Mutating a minibinder against an IS110-family transposase

The target is a transposase IS116/IS110/IS902 C-terminal domain-containing protein from Gammaproteobacteria.

Target sequence: MKAIKKELEVIDKQLDKLVSNIAEWRQKRDLLLGAKGVGNVLTYTLMSELPELGKLNRKEIAALVGIAPMNRDSGSFQGKRYIRGGRHRVRTVLFVSIMSAIQCHPKLKPMYKRLVDAGKPKKVALIACMRKQLTILNTMVKNNTYWDENMA

Starting minibinder: DDDDDSSSSSRARLNRLLILFFREYQKISLEYAEKAKNGDDDAEELEERIRKLRESIAEAEKEVQ

Predicted complex (target, then binder):
Amino acid sequence: MKAIKKELEVIDKQLDKLVSNIAEWRQKRDLLLGAKGVGNVLTYTLMSELPELGKLNRKEIAALVGIAPMNRDSGSFQGKRYIRGGRHRVRTVLFVSIMSAIQCHPKLKPMYKRLVDAGKPKKVALIACMRKQLTILNTMVKNNTYWDENMA
Amino acid sequence: DDDDDSSSSSRARLNRLLILFFREYQKISLEYAEKAKNGDDDAEELEERIRKLRESIAEAEKEVQ
């Protein structure tokens, strides 16, 4: 397993070099990586598996990833088109990134704590944080605006 | 020199290759994380996929450079 980690680091360097040669890809990589809680794996996953990011509204992009709210819309027709085949790899990588982000992210950390303190199951709170992060990233890409942690 | 006139064509092909590389990298990264989480130390198939991906990326790097 440790040898694989070193090989993945080599791949990271190779991909970073290739991405840097194309301005559009470099710009999108830099935009996404500039967001708190977003690392290389999530960045490249979004670039390859979610080209719709920034082009759909909040509800559509969440449905496409498979993290739309379940309480009111579960079992509805909307899942048939956007969740078919799933973007489960996007959802999985996003989940892993949220597990790290709730420790330090200025918006997601207090959101997660608030939901858990209010009695929500941890999984439900994590999925809600995933939707929030996805919405932030969708807006950033749509508006070509870097993430800004300074709110006051 | 020999790459200047083909740079835009090479860039378009590089774009397509990058998407394929990202997809394979993402699949490998997810499988690695799952094995690490479960304490699974059997990774021979994963190592072969990584080796093939590294070779494919290296080939693409030569064509860009």

Every structure and binding outcome here is a computed prediction, and nothing has been measured.

The first mutant changes the binder's N to K at position 15 and A to T at position 60. N15, in helix 1, hydrogen-bonds to target W25, while A60, in helix 2, has no steady contact. Carrying both mutations, the binder is predicted to attach more firmly, and it becomes the reference on which further mutants are built. K15 lies against target I22 and W25 and forms a salt bridge with E24, while T60 reaches target L18. Either gain could explain the improvement.

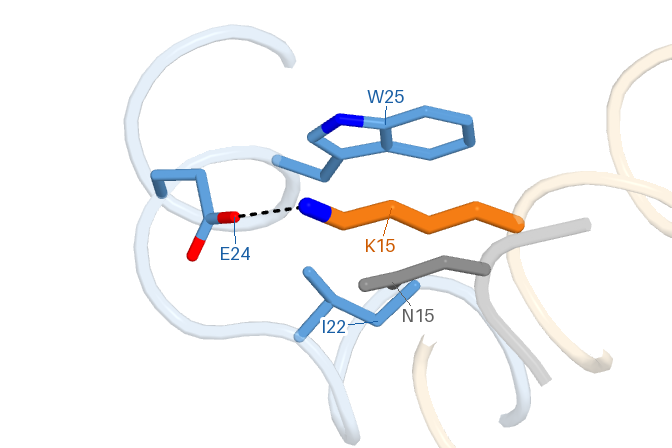
N to K at position 15 beside target I22, E24 and W25, with the old side chain gray, the new one orange and target residues blue. Throughout, dashed lines are the polar contacts of just the one model drawn; the text goes by what most predictions agree on, which may be fewer bonds.

Next come L to M at position 14 and K to H at position 27, both in helix 1. L14 touches target I22, and K27 sits near the like charge of target R89. This mutant's predicted binding is weaker than that of the reference, so it is dropped. M14 adds target L18, H27 only grazes R89, and binder T60 loses its contact. Easing the charge repulsion apparently brings too little to offset the costs.

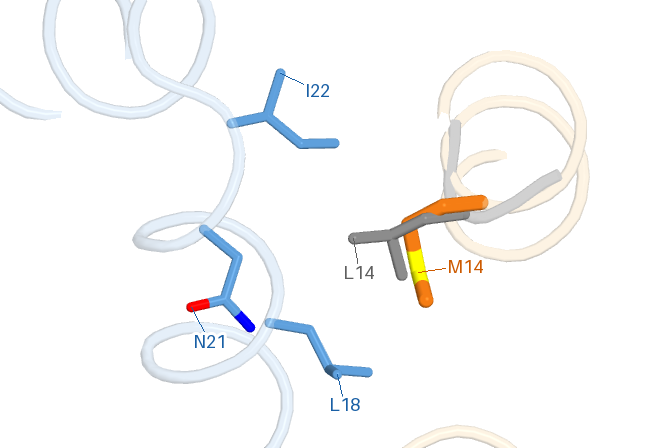
L to M at position 14, with target L18, N21 and I22.

Another helix 1 mutant has F to Q at position 22 and R to H at position 23. F22 nestles among target L15, V19, W25, Y44 and S48, and R23 forms a salt bridge with target E49. The mutant is predicted to engage the target far less strongly and is discarded. It yields no reliable pose from which to read contacts. Putting a polar amide in a largely hydrophobic pocket and giving up a charge pair are both plausible causes.

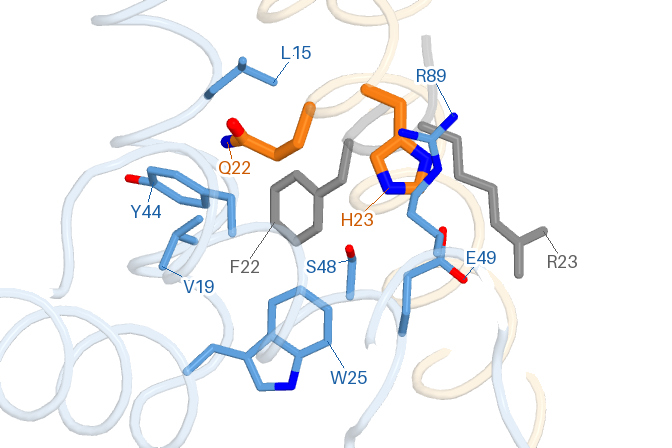
F to Q at position 22 and R to H at position 23, with target W25, Y44, S48 and E49.

F to M at position 22 is now paired with I to T at position 50. F22 occupies that same pocket, and I50, in helix 2, touches target I4 and E7. With these mutations, the binder is expected to attach more firmly, and it becomes the new reference. M22 keeps target W25, Y44 and S48 and trades L15 and V19 for M47. T50 meets target E7 and L8, and binder K35 and A43 pick up target M1. Flexible methionine may fit the pocket better, though neither mutation is tested alone.

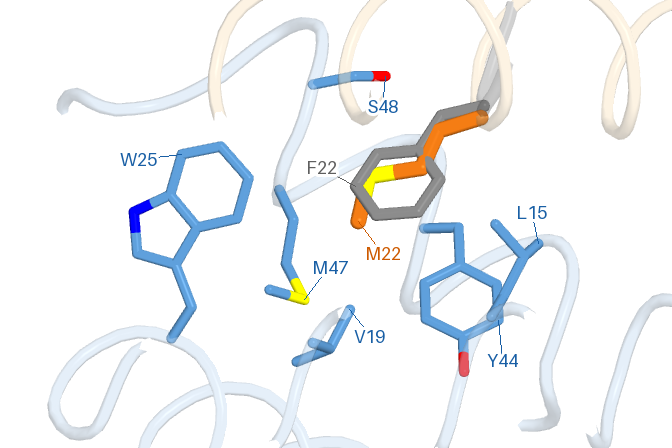
F to M at position 22, with target W25, Y44, M47 and S48.

In helix 2, R to K at position 54 joins E to L at position 61. R54 pairs with target E7, touches V10 and I11, and has a backbone hydrogen bond with Q14. E61 rests on target Q14 and L18. Predicted binding is on par with that of the reference, which stays. K54 keeps the salt bridge without the hydrogen bond, and L61 adds target K17, so the main interactions seem preserved.

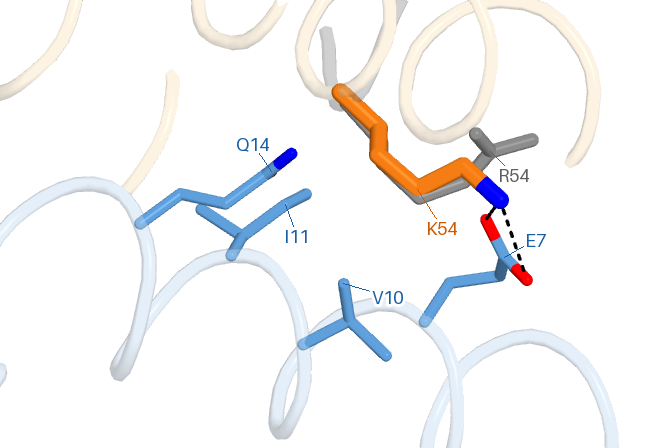
R to K at position 54, with target E7, V10, I11 and Q14.

Back in helix 1, the mutations are F to Y at position 21 and K to D at position 27. F21 touches target L18, and K27 lies against target R89. The mutant is predicted to engage about as strongly as the reference and is not kept. D27 turns repulsion into a salt bridge with R89, while Y21 only brushes target L15. The effects may cancel, or both may be small.

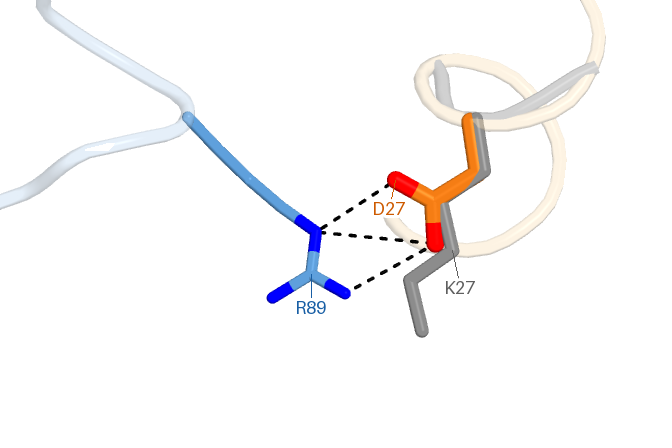
K to D at position 27, with target R89.

Consider L to R at position 14 with L to F at position 18. Binder L14 touches target I22, and binder L18, a turn along helix 1, contacts target L18, V19 and W25. Carrying these, the binder is expected to attach less firmly, and the reference stands. R14 finds no steady partner, and F18 trades target V19 for I22. Lost hydrophobic contact or an ill-fitting ring could be responsible.

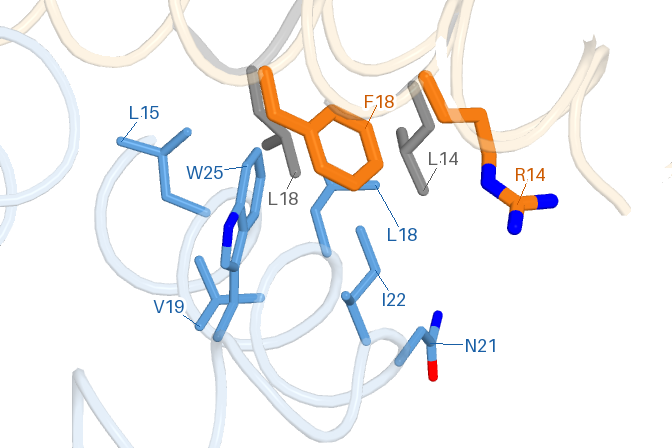
L to F at position 18 and L to R at position 14, with target L18, V19, I22 and W25.

The next mutant combines I to L at position 28 with R to K at position 54. I28, in helix 1, touches target L8, and R54 pairs with target E7. Its modelled binding matches that of the reference, which is retained. L28 barely reaches target L8, while K54 preserves the arginine's contacts. Both conservative swaps appear tolerated.

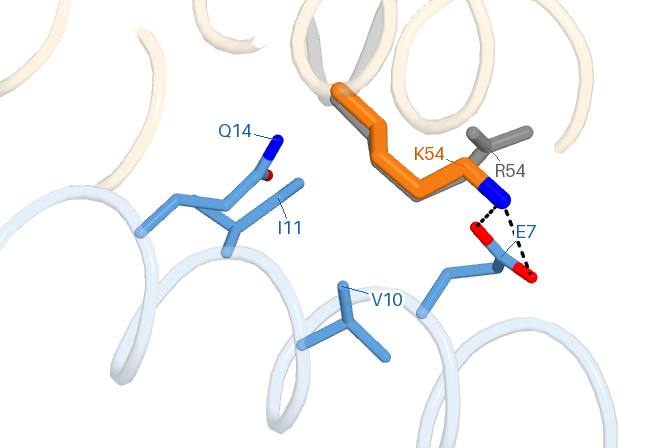
R to K at position 54, beside target E7, V10, I11 and Q14.

L to Y at position 18 comes with F to V at position 21. Both original residues touch target L18, and the leucine also meets V19 and W25. This mutant is predicted to engage far less strongly and is dropped. Y18 hydrogen-bonds to the backbone of target L18 but, like F18, trades V19 for I22. V21 shifts to target L15, and binder I19 loses target W25. A ring at position 18 may disturb the packing, although the smaller residue at 21 could also contribute.

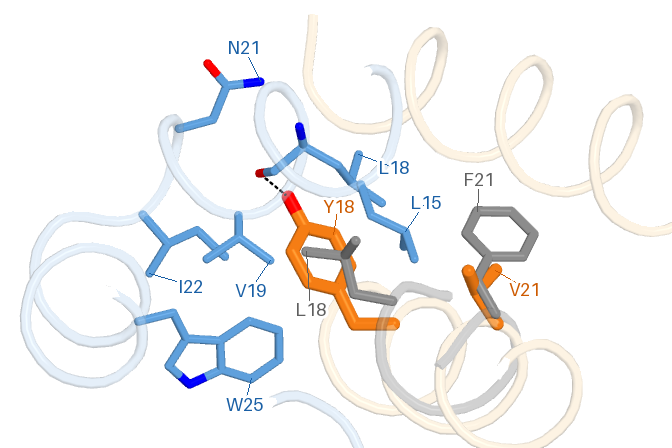
L to Y at position 18 and F to V at position 21, with target L15, L18, V19, I22 and W25.

Now take M to Q at position 22 and E to I at position 47. M22 sits among target W25, Y44, M47 and S48, and E47, in helix 2, touches target A3 and I4. With this pair, the binder is expected to attach far less firmly, so neither is kept. Q22 retains only Y44 and S48, and I47 only I4. Glutamine is close to methionine in size, so its appearance in another large loss suggests that the pocket needs a nonpolar occupant.

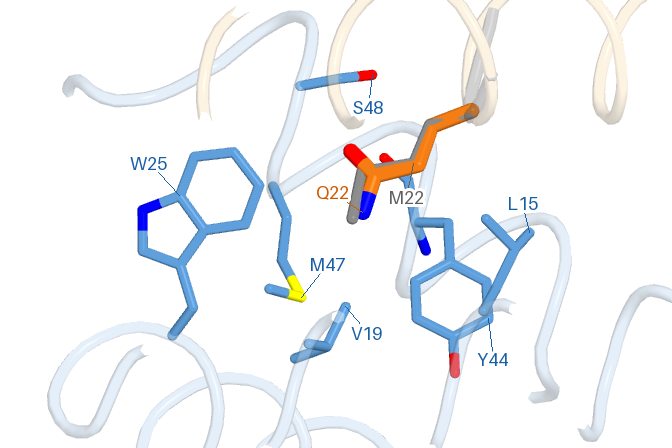
M to Q at position 22, with target W25, Y44, M47 and S48.

M to F at position 22 restores the starting residue, alongside I to A at position 28. M22 reaches target M47 in the pocket, and I28 touches target L8. Predicted binding is weaker than that of the reference, which stays. F22 regains target L15 and V19 but loses M47, and A28 scarcely meets L8. This fits a preference for methionine, but trimming position 28 could also account for it.

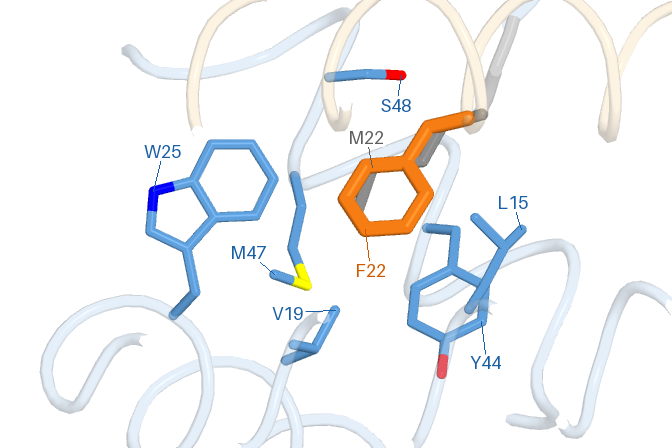
M to F at position 22, with target L15, V19, W25, Y44 and M47.

Also in helix 1 are K to I at position 15 and Q to D at position 26. K15 contacts target I22, E24 and W25, while Q26 hydrogen-bonds to target T45 and touches R89 and V93. The mutant is predicted to engage far less strongly and is discarded. I15 keeps only W25, and D26 has no steady contact. Binder Y25 also loses its hydrogen bond to target D12, and binder S29 leaves target V41. An unpaired charge at 26 may unsettle its neighbors, on top of the losses at 15.

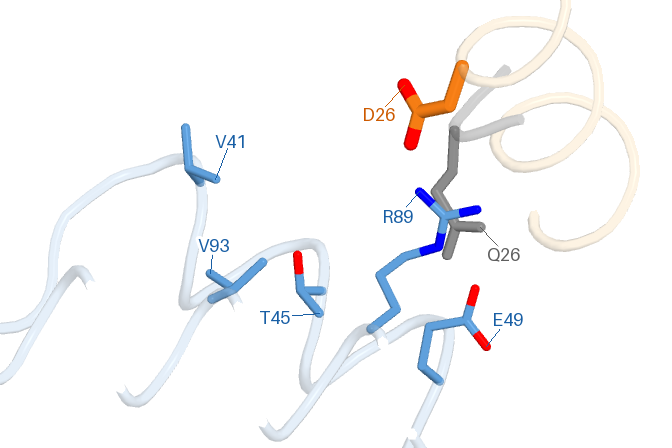
Q to D at position 26, with target V41, T45, E49, R89 and V93.

Q to S at position 26 is combined with E to L at position 61. Q26 meets target T45, R89 and V93, and E61 meets target Q14 and L18. Carrying these, the binder is expected to attach about as firmly, leaving the reference unchanged. S26 keeps the hydrogen bond to T45, and L61 again adds target K17. Binder L30 gains target R89 and T92, perhaps compensating for the shorter side chain.

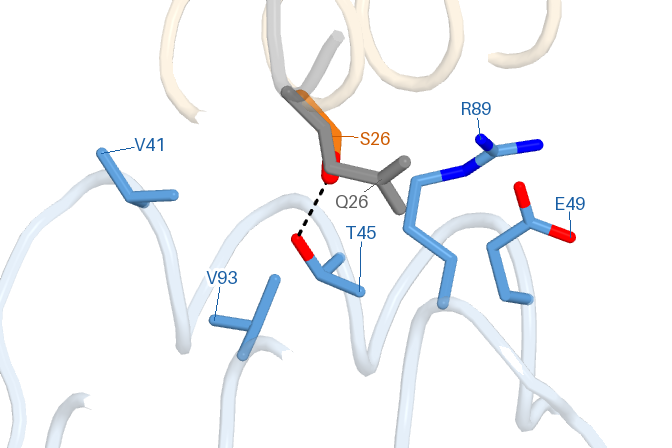
Q to S at position 26, with target T45, R89 and V93.

Q to S at position 26 returns with A to V at position 43. Q26 bonds to target T45, and A43, in the loop between the helices, touches target M1. Computed binding is level with that of the reference, which is retained. S26 again holds T45 and V43 adds target I4, but binder F21 and K35 lose their contacts. The gains and losses may balance.

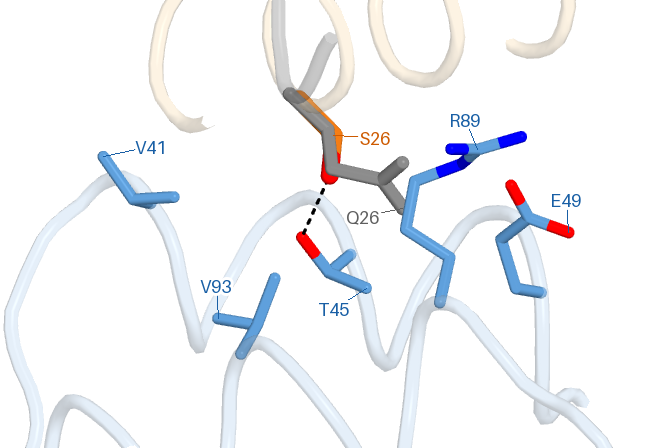
Q to S at position 26, beside target V41, T45 and R89.

The following mutant has K to Y at position 27 and S to D at position 29, in helix 1. K27 lies by target R89 and S29 against target V41. It is predicted to engage less strongly and is set aside. Y27 hardly reaches R89, D29 stays on V41, and binder Y32 and T50 lose target L8. Holding a carboxylate against a nonpolar valine is probably costly, though the tyrosine may share the blame.

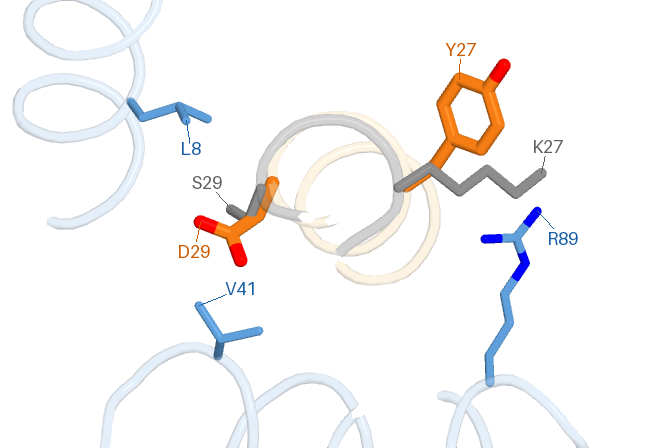
S to D at position 29 and K to Y at position 27, with target L8, V41 and R89.

R to E at position 11 accompanies Q to A at position 26. R11, early in helix 1, hydrogen-bonds to the backbone of target N21, and Q26 bonds to target T45. With both mutations, the binder is expected to attach with about equal firmness, and the reference stays. E11 rests on target I22, A26 makes only glancing contacts, and binder K15 loses its salt bridge to target E24. These polar links therefore seem dispensable, which suggests that aspartate's charge, more than glutamine's absence, is the concern at 26.

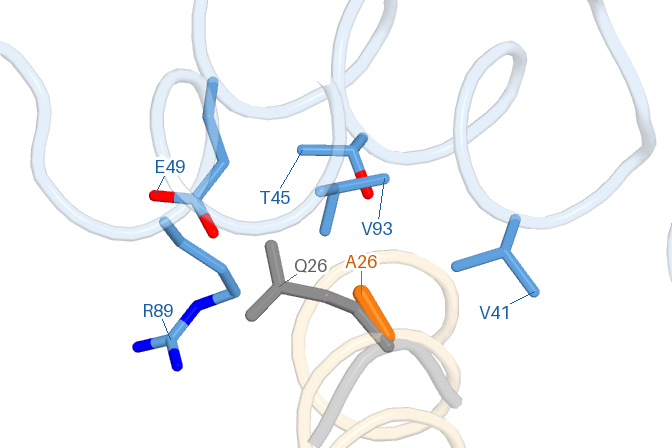
Q to A at position 26, with target V41, T45 and R89.

Next are I to A at position 19 and E to W at position 61. I19, in helix 1, leans on target W25, and E61 on target Q14 and L18. Predicted binding is weaker than that of the reference, so the mutant is dropped. A19 only skims target W25 and S48, W61 trades Q14 for K17, and binder R54 loses its hydrogen bond with Q14. Reduced cover for W25 or the bulk of the new tryptophan may be the cause.

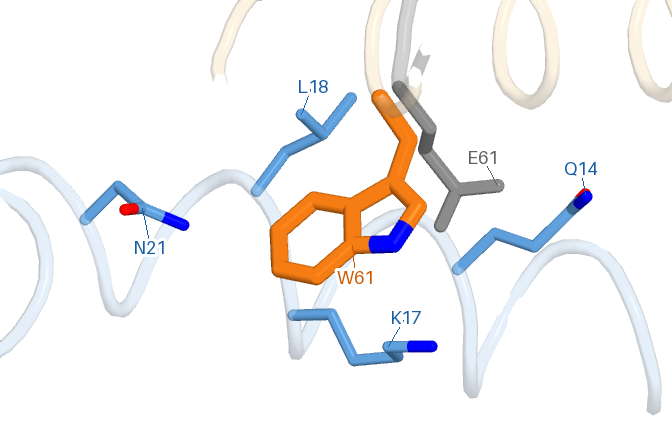
E to W at position 61, with target Q14, K17, L18 and N21.

R to K at position 54 is paired with I to R at position 57, in helix 2. R54 spans target E7, V10, I11 and Q14, and I57 sits on target I11, Q14 and L15. The mutant is predicted to engage far less strongly and is not kept. K54 holds E7 and I11, R57 touches only Q14, and several helix 1 contacts are lost. Since K54 is tolerated in other mutants, the likelier cause is arginine's charge at a hydrophobic patch.

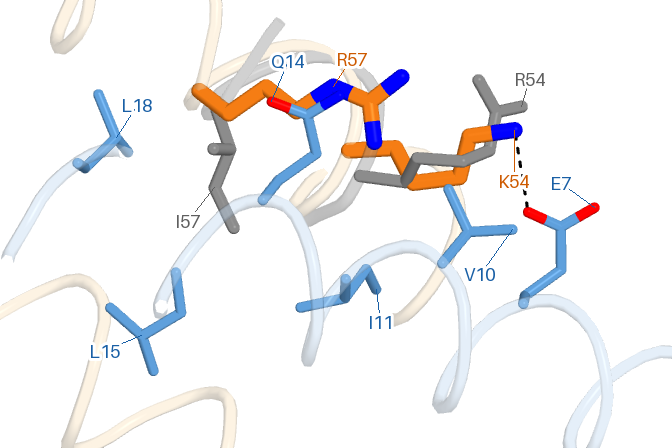
R to K at position 54 and I to R at position 57, with target E7, I11, Q14 and L15.

The best design overall is the fourth mutant, carrying N to K at position 15, F to M at position 22, I to T at position 50 and A to T at position 60. It is predicted to bind far better than the starting design, with a confidently modelled interface.

Final sequence: DDDDDSSSSSRARLKRLLILFMREYQKISLEYAEKAKNGDDDAEELEERTRKLRESIAETEKEVQ

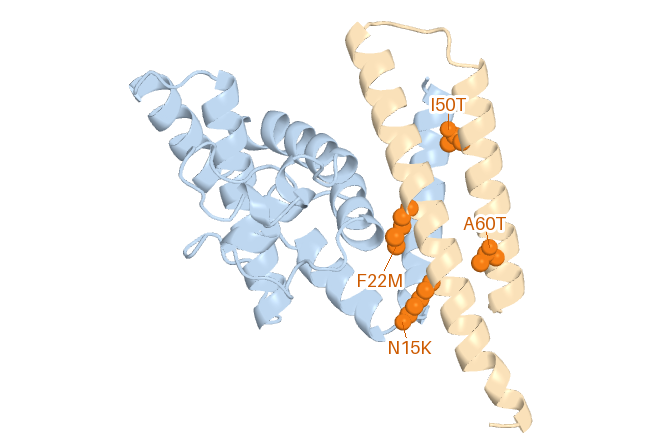
The final complex, with the target pale blue, the binder pale orange and the side chains that differ from the start as orange spheres.

The predictions favor a binder that lays nonpolar side chains along the target's hydrophobic helical surface. In helix 1, that means leucine at 18 and isoleucine at 19 against target W25, leucine at 14 against target I22, and a hydrophobic residue at 22, where methionine reaches target M47. In helix 2, it means isoleucine at 57 over target I11 and L15. Binder Y25 and Y32 also make broad contacts, though neither is mutated. Lysine at 15 and threonines at 50 and 60 belong to the favored design, but their separate contributions are unknown.

The predictions leave room for arginine or lysine at 54 opposite target E7, glutamine, serine or alanine at 26, and glutamate or leucine at 61. They disfavor mutants with glutamine at 22, aromatic rings at 18, arginine at 57, aspartate at 26 or 29, or alanine at 19 or 28, although each of these comes with a second mutation. Overall, they favor preserving a close hydrophobic fit over adding a single hydrogen bond or salt bridge.